The target is a MoaD family protein from Synergistales.

Target sequence: MKVLFFATFRELAGRREDQAEASTVRELLEVLSRRYGRSFHDAVLKDGAMSDQVIVLVNGHHVAHLDGEETRLNPDDQVSIFPVIGGG

Its binding site is a largely hydrophobic face of strands and loops, with arginines along one edge and exposed backbone near the C-terminus. The binder is a 68-residue minibinder that lays two helices across this face.

Starting binder: DSSEEEEEEIEDILDKLYEKFSKLMKAIKKLVEKASDKKDGKSKSEILKIISKIIQEAFIKEVQKVFN

Folding the sequences together gives this model.
Amino acid sequence: MKVLFFATFRELAGRREDQAEASTVRELLEVLSRRYGRSFHDAVLKDGAMSDQVIVLVNGHHVAHLDGEETRLNPDDQVSIFPVIGGG
Amino acid sequence: DSSEEEEEEIEDILDKLYEKFSKLMKAIKKLVEKASDKKDGKSKSEILKIISKIIQEAFIKEVQKVFN
Repeated sequence: MKVLFFATFRELAGRREDQAEASTVRELLEVLSRRYGRSFHDAVLKDGAMSDQVIVLVNGHHVAHLDGEETRLNPDDQVSIFPVIGGG
Repeated sequence: DSSEEEEEEIEDILDKLYEKFSKLMKAIKKLVEKASDKKDGKSKSEILKIISKIIQEAFIKEVQKVFN
């Protein structure tokens, strides 16, 4: 699927977008963490689970309004990754 | 009508939306810090967490309009 990076995630990934395949949002974050390294990993994952410091949208829908990190992904999906707004 | 052109437009819109809501949150944070009594720092932090959640939900709603 298509993955779009925004704000600090563009610097962490070194690009504005990528193509990746995964069955769930959590698996996608794991795949991307392996591609981009420790700094990306620590921004999106905590203790093996999706961080509360990242906004993940699937086709414009926040995953918390879906199945969270276990939200299933299809090849036609577009995933957008942002830092939380106002995070301390 | 290319999908590449549509993707660039969506990307640009999402950039502008995120920046708008982030700047709004930053401005609200400054106002809350100025208006709040310094006696209760935990109350400030709790108020800002509530506002941040509201701002983030508003951002998400605007993004959903882009995909519809």

All structures and binding effects here are computed by a model, not measured. Each mutant is built on, and compared with, the best design so far, called the incumbent. Mutations are always in the binder and come in groups, so explanations are inferences.

What do p.Asp15Glu, p.Phe59Leu and p.Val63Ala do?

Result: They are predicted to be harmless, but are not kept. Glu15 preserves the salt bridges to target Arg10 and Arg16. The smaller residues at 59 and 63 give up packing on target Phe82 and Leu57, apparently at little cost.

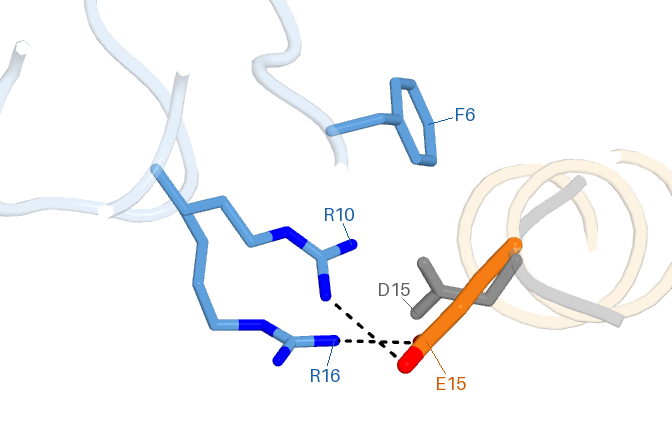
Position 15 in p.Asp15Glu, old side chain gray and new orange, with target Phe6, Arg10 and Arg16 in blue. Dashes in these pictures mark polar contacts in a single prediction; the text follows the consensus of the predictions, so the two can differ.

How do p.Met25Phe, p.Ser52Lys and p.Glu57Lys fare?

Result: Predicted binding is essentially unchanged, and the incumbent stays. Phe25 and Lys52 rest against target Ile85 and Gly86, perhaps offsetting lost hydrogen bonds to the target's Ile85 backbone and His65.

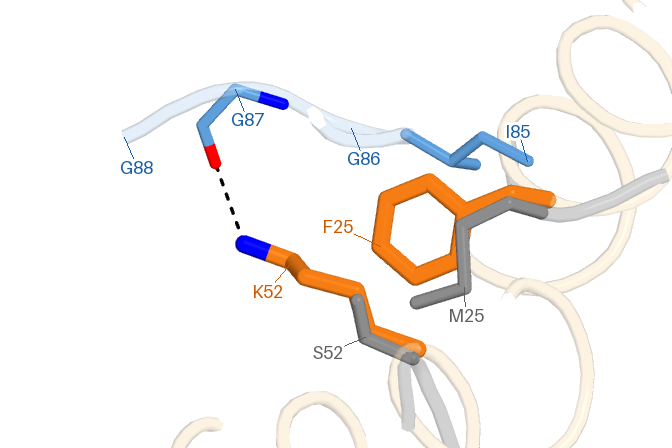
Mutations p.Ser52Lys and p.Met25Phe beside target Ile85 through Gly88.

What follows from p.Asp15Trp, p.Ile55Leu and p.Gln56Phe?

Result: This is a predicted loss. Tryptophan cannot form aspartate's salt bridges to the target arginines, and Phe56 lacks glutamine's hydrogen bond to the target's Ile85 backbone.

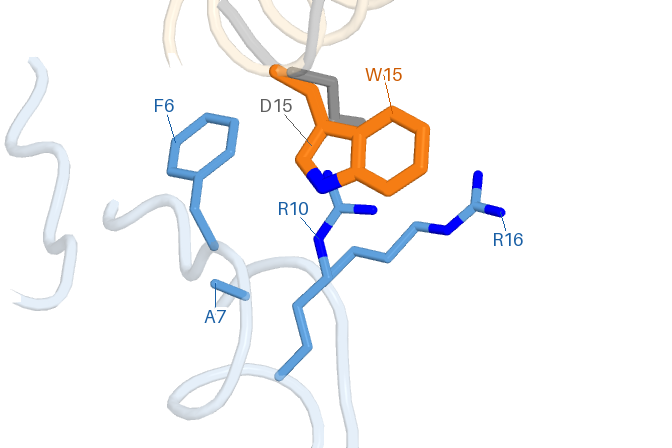
Mutation p.Asp15Trp with target Phe6, Arg10 and Arg16.

What about p.Phe21Asn, p.Phe59His and p.Gln64Leu?

Result: They are predicted to be very harmful. The binder cannot be placed reliably, so contacts offer no explanation.

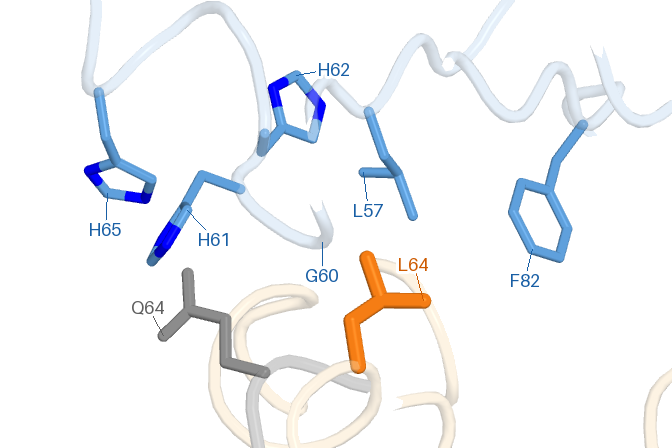
Mutation p.Gln64Leu with target Gly60, His61 and His62.

How does the binder respond to p.Asp15Lys, p.Ile60His and p.Phe67His?

Result: A large loss is predicted. Lys15 puts positive charge beside target Arg10, probably turning attraction into repulsion, and His67 loses touch with target Gln78. New hydrogen bonds from His60 to target His62 and His65 do not rescue the mutant.

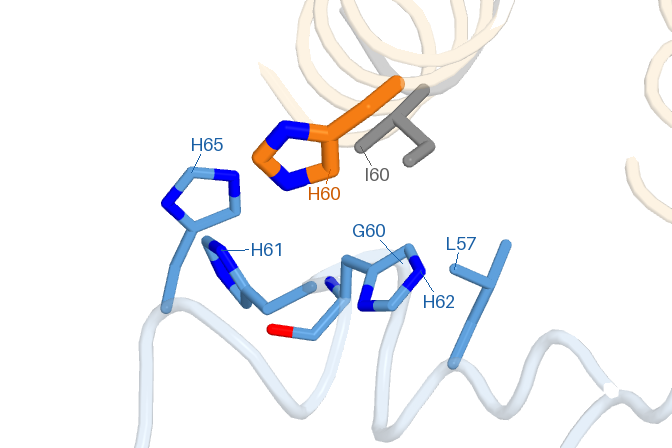
Mutation p.Ile60His with target His62 and His65.

What happens with p.Ile10Gln, p.Lys38Leu and p.Asn68Gln?

Result: A predicted gain makes this mutant the incumbent. Ile10 only grazed target Gln78, whereas the amide of Gln10 hydrogen-bonds to it, a plausible contribution. Binder positions 38 and 68 make no lasting target contact before or after.

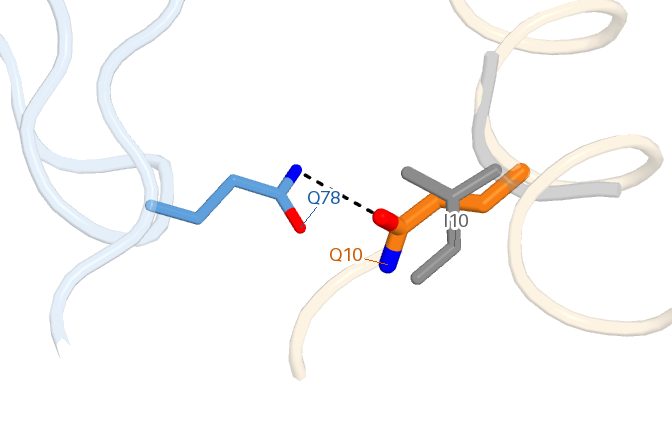
Mutation p.Ile10Gln with target Gln78.

Where do p.Glu11Ala, p.Glu57Pro and p.Phe67Arg lead?

Result: The predicted loss is large. Ala11 gives up salt bridges to target Arg10 and Arg16, and Arg67 loses contact with target Gln78. Pro57 drops the hydrogen bond to target His65 and may distort the binder's second helix.

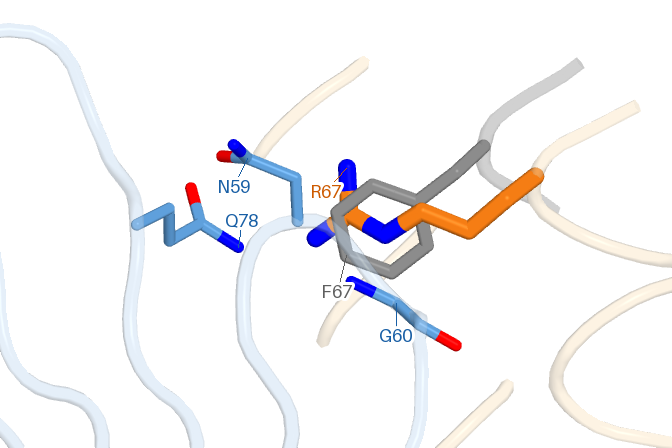
Mutation p.Phe67Arg with target Asn59, Gly60 and Gln78.

What is the effect of p.Glu11Met, p.Leu14Ala and p.Gln64Ser?

Result: They are predicted to be helpful and are carried forward. Met11 trades salt bridges for packing against target Leu4, Phe6 and Arg16, and removes a negative charge near target Glu17. Ala14 still touches target Phe6 and Phe82, while Ser64 hydrogen-bonds to the backbone of target Gly60, a residue the glutamine only brushed.

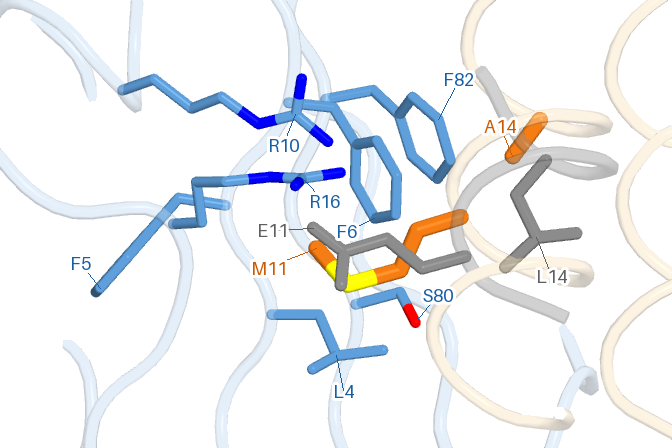
Mutations p.Glu11Met and p.Leu14Ala with target Leu4, Phe6, Arg16 and Phe82.

How do p.Glu8Asn, p.Ala14Ser and p.Phe67Tyr compare?

Result: The set is predicted to be harmful. Asn8 loses a salt bridge to target Arg16, and Ser14 brings a hydroxyl against aromatic rings. Tyr67 hydrogen-bonds to target Ser80 but leaves target Leu4 and Phe6, where the incumbent's Phe67 now sits.

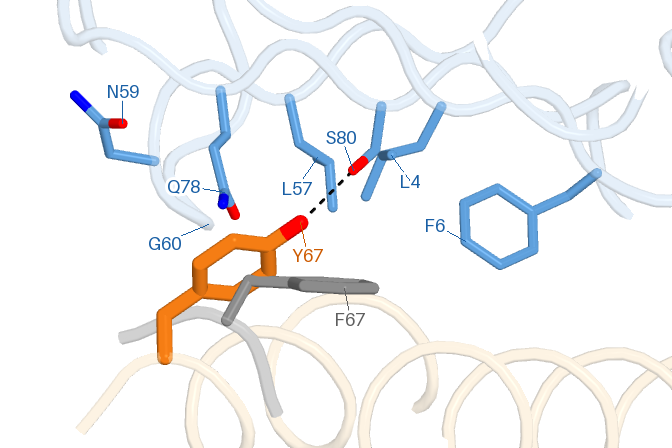
Mutation p.Phe67Tyr with target Leu4, Phe6 and Ser80.

What comes of p.Phe21Tyr, p.Ile60Trp and p.Phe67Asn?

Result: They bring a large predicted loss. Hydrophobic packing recedes at each position: Tyr21 from target Ile85, Trp60 from target Ile55, and Asn67 from target Leu4 and Phe6.

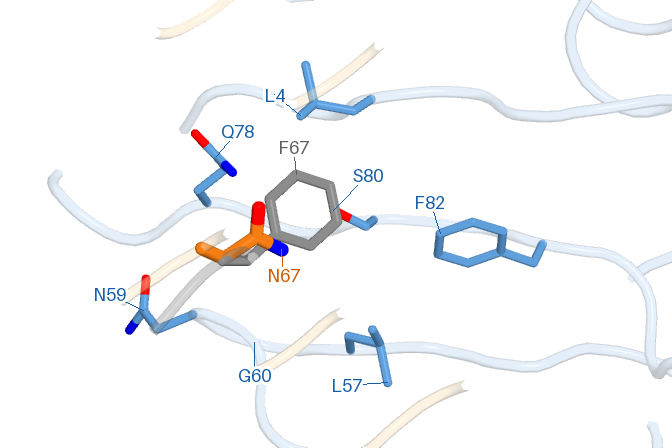
Mutation p.Phe67Asn with target Leu4, Asn59 and Gly60.

And p.Ile55Leu, p.Phe59Tyr and p.Ile60Met?

Result: These are predicted to be very harmful. Met60 keeps isoleucine's partners, but binder residues 59, 14 and 18 all lose packing on target Phe82. The added hydroxyl at 59 may unsettle this hydrophobic cluster.

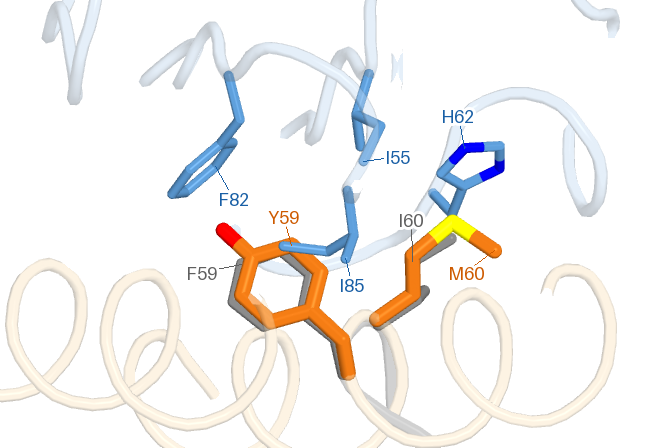
Mutations p.Phe59Tyr and p.Ile60Met with target Ile55, His62, Phe82 and Ile85.

What do p.Ser2Pro, p.Glu7Thr and p.Ser52Arg bring?

Result: A gain is predicted, and all three join the incumbent. Thr7 swaps a salt bridge with target Lys2 for a hydrogen bond, touches target Leu4, and removes an acid near target Glu17. Arg52 lies against target Ile85 and bonds to its backbone, where the incumbent's serine had no stable contact. Pro2 hardly reaches the target.

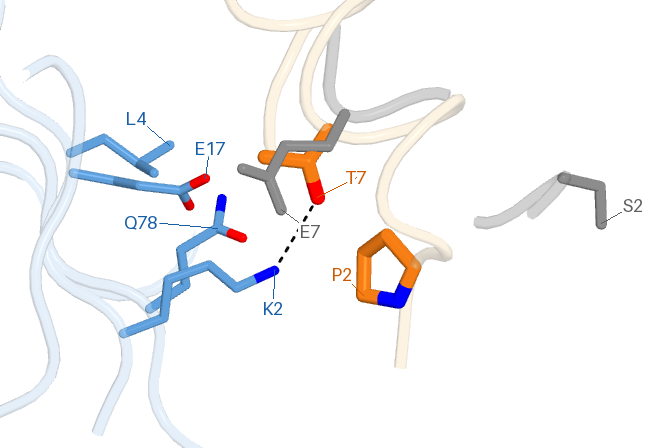
Mutations p.Glu7Thr and p.Ser2Pro with target Lys2, Leu4, Glu17 and Gln78.

How does a mutant with p.Gln10Asn, p.Ser64Asp and p.Phe67Ile do?

Result: It shows a predicted loss. Asp64 lacks serine's hydrogen bond to the target's Gly60 backbone, and the smaller Ile67 reaches target Phe6 but no longer Leu4.

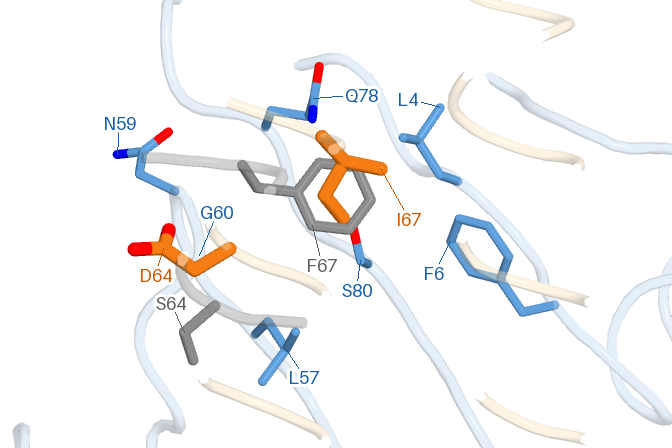
Mutations p.Phe67Ile and p.Ser64Asp with target Leu4, Phe6 and Gly60.

What if the binder carries p.Asp15Trp, p.Val63Leu and p.Ser64Gln?

Result: The combination is predicted to be harmful. Trp15 and Leu63 add packing, but this seems not to repay the lost salt bridge to target Arg10 and hydrogen bond to target Gly60.

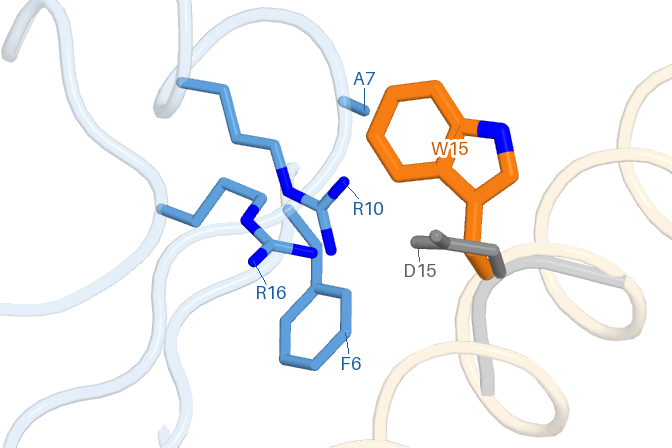
Mutation p.Asp15Trp with target Phe6, Ala7 and Arg10.

How do p.Glu8Asn, p.Tyr18Phe and p.Phe59Tyr turn out?

Result: The prediction is a loss. Without its hydroxyl, residue 18 cannot bond to the backbone of target Pro83 and Val84. Both altered rings lose contact with target Phe82, and Asn8 forfeits the salt bridge to target Arg16.

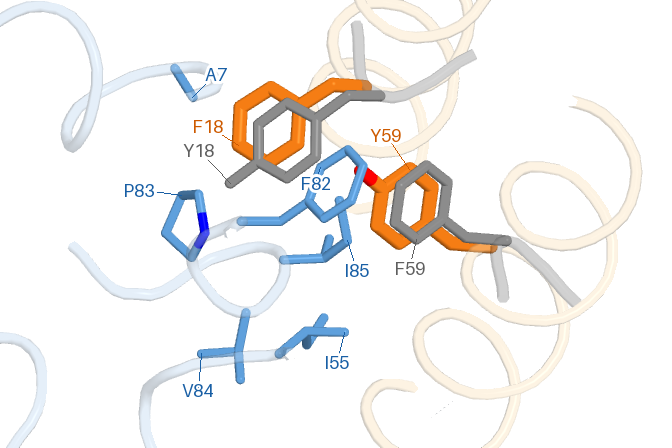
Mutations p.Tyr18Phe and p.Phe59Tyr with target Phe82 through Ile85.

What is the outcome of p.Ile50Ser, p.Gln56Asn and p.Glu57Ala?

Result: They are predicted to be harmless, and the incumbent stands. Asn56 packs less widely than glutamine but keeps the hydrogen bond to the target's Ile85 backbone. Binder positions 50 and 57 have little or no contact to lose.

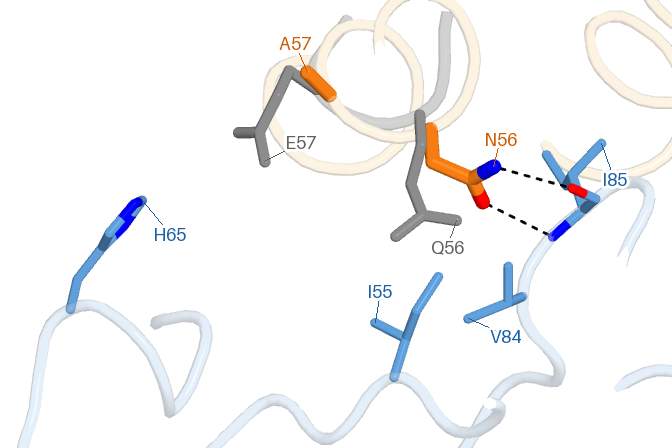
Mutations p.Gln56Asn and p.Glu57Ala with target Ile55, His65, Val84 and Ile85.

What do p.Met25Leu, p.Phe59Ala and p.Phe67Tyr do together?

Result: They give a large predicted loss. No dependable bound structure emerges, so the cause cannot be read from contacts, though removing the ring at 59 could leave a cavity.

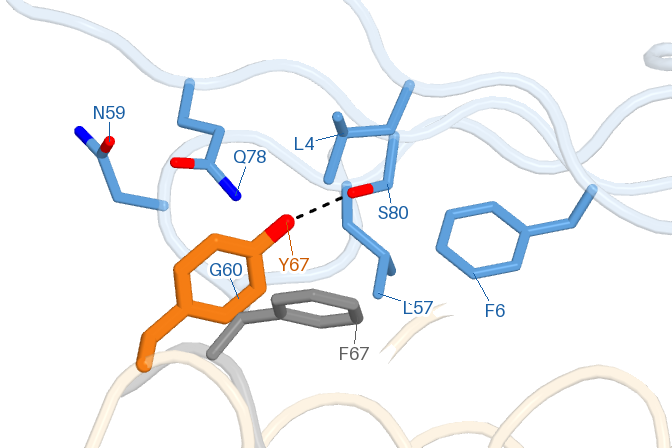
Mutation p.Phe67Tyr with target Leu4, Phe6 and Gln78.

The best design carries p.Ser2Pro, p.Glu7Thr, p.Ile10Gln, p.Glu11Met, p.Leu14Ala, p.Lys38Leu, p.Ser52Arg, p.Gln64Ser and p.Asn68Gln. It shows a large predicted gain over the start, with a confidently modelled interface.

Final binder: DPSEEETEEQMDIADKLYEKFSKLMKAIKKLVEKASDLKDGKSKSEILKIIRKIIQEAFIKEVSKVFQ

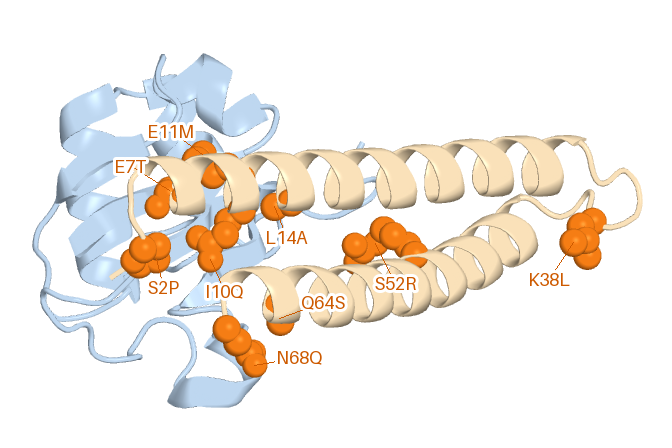
The final complex, target pale blue and binder pale orange, with side chains that differ from the start as orange spheres.

Against this target, the predictions favor a hydrophobic centre. The binder's Met11 and Phe67 cover target Leu4 and Phe6, its small Ala14 fits against target Phe6 and Phe82, and its Phe59 and Ile60 together cover target Ile55, Phe82 and Ile85.

Around that centre, they favor side chains that hydrogen-bond to exposed backbone: binder Tyr18 to target Pro83 and Val84, binder Arg52 and an amide at 56 to target Ile85, and binder Ser64 to target Gly60. An acid at binder position 15 suits target Arg10, while neutral residues at 7 and 11 appear to suit the neighbourhood of target Glu17.

The predictions disfavor mutants with lysine or tryptophan at binder position 15, proline in the second helix, or any tested replacement of Ile60 or Phe67. At 59, leucine is tolerated, whereas tyrosine, histidine and alanine appear only in predicted losses. Since no mutation is tested alone, each preference remains an inference from the groups in which it appears.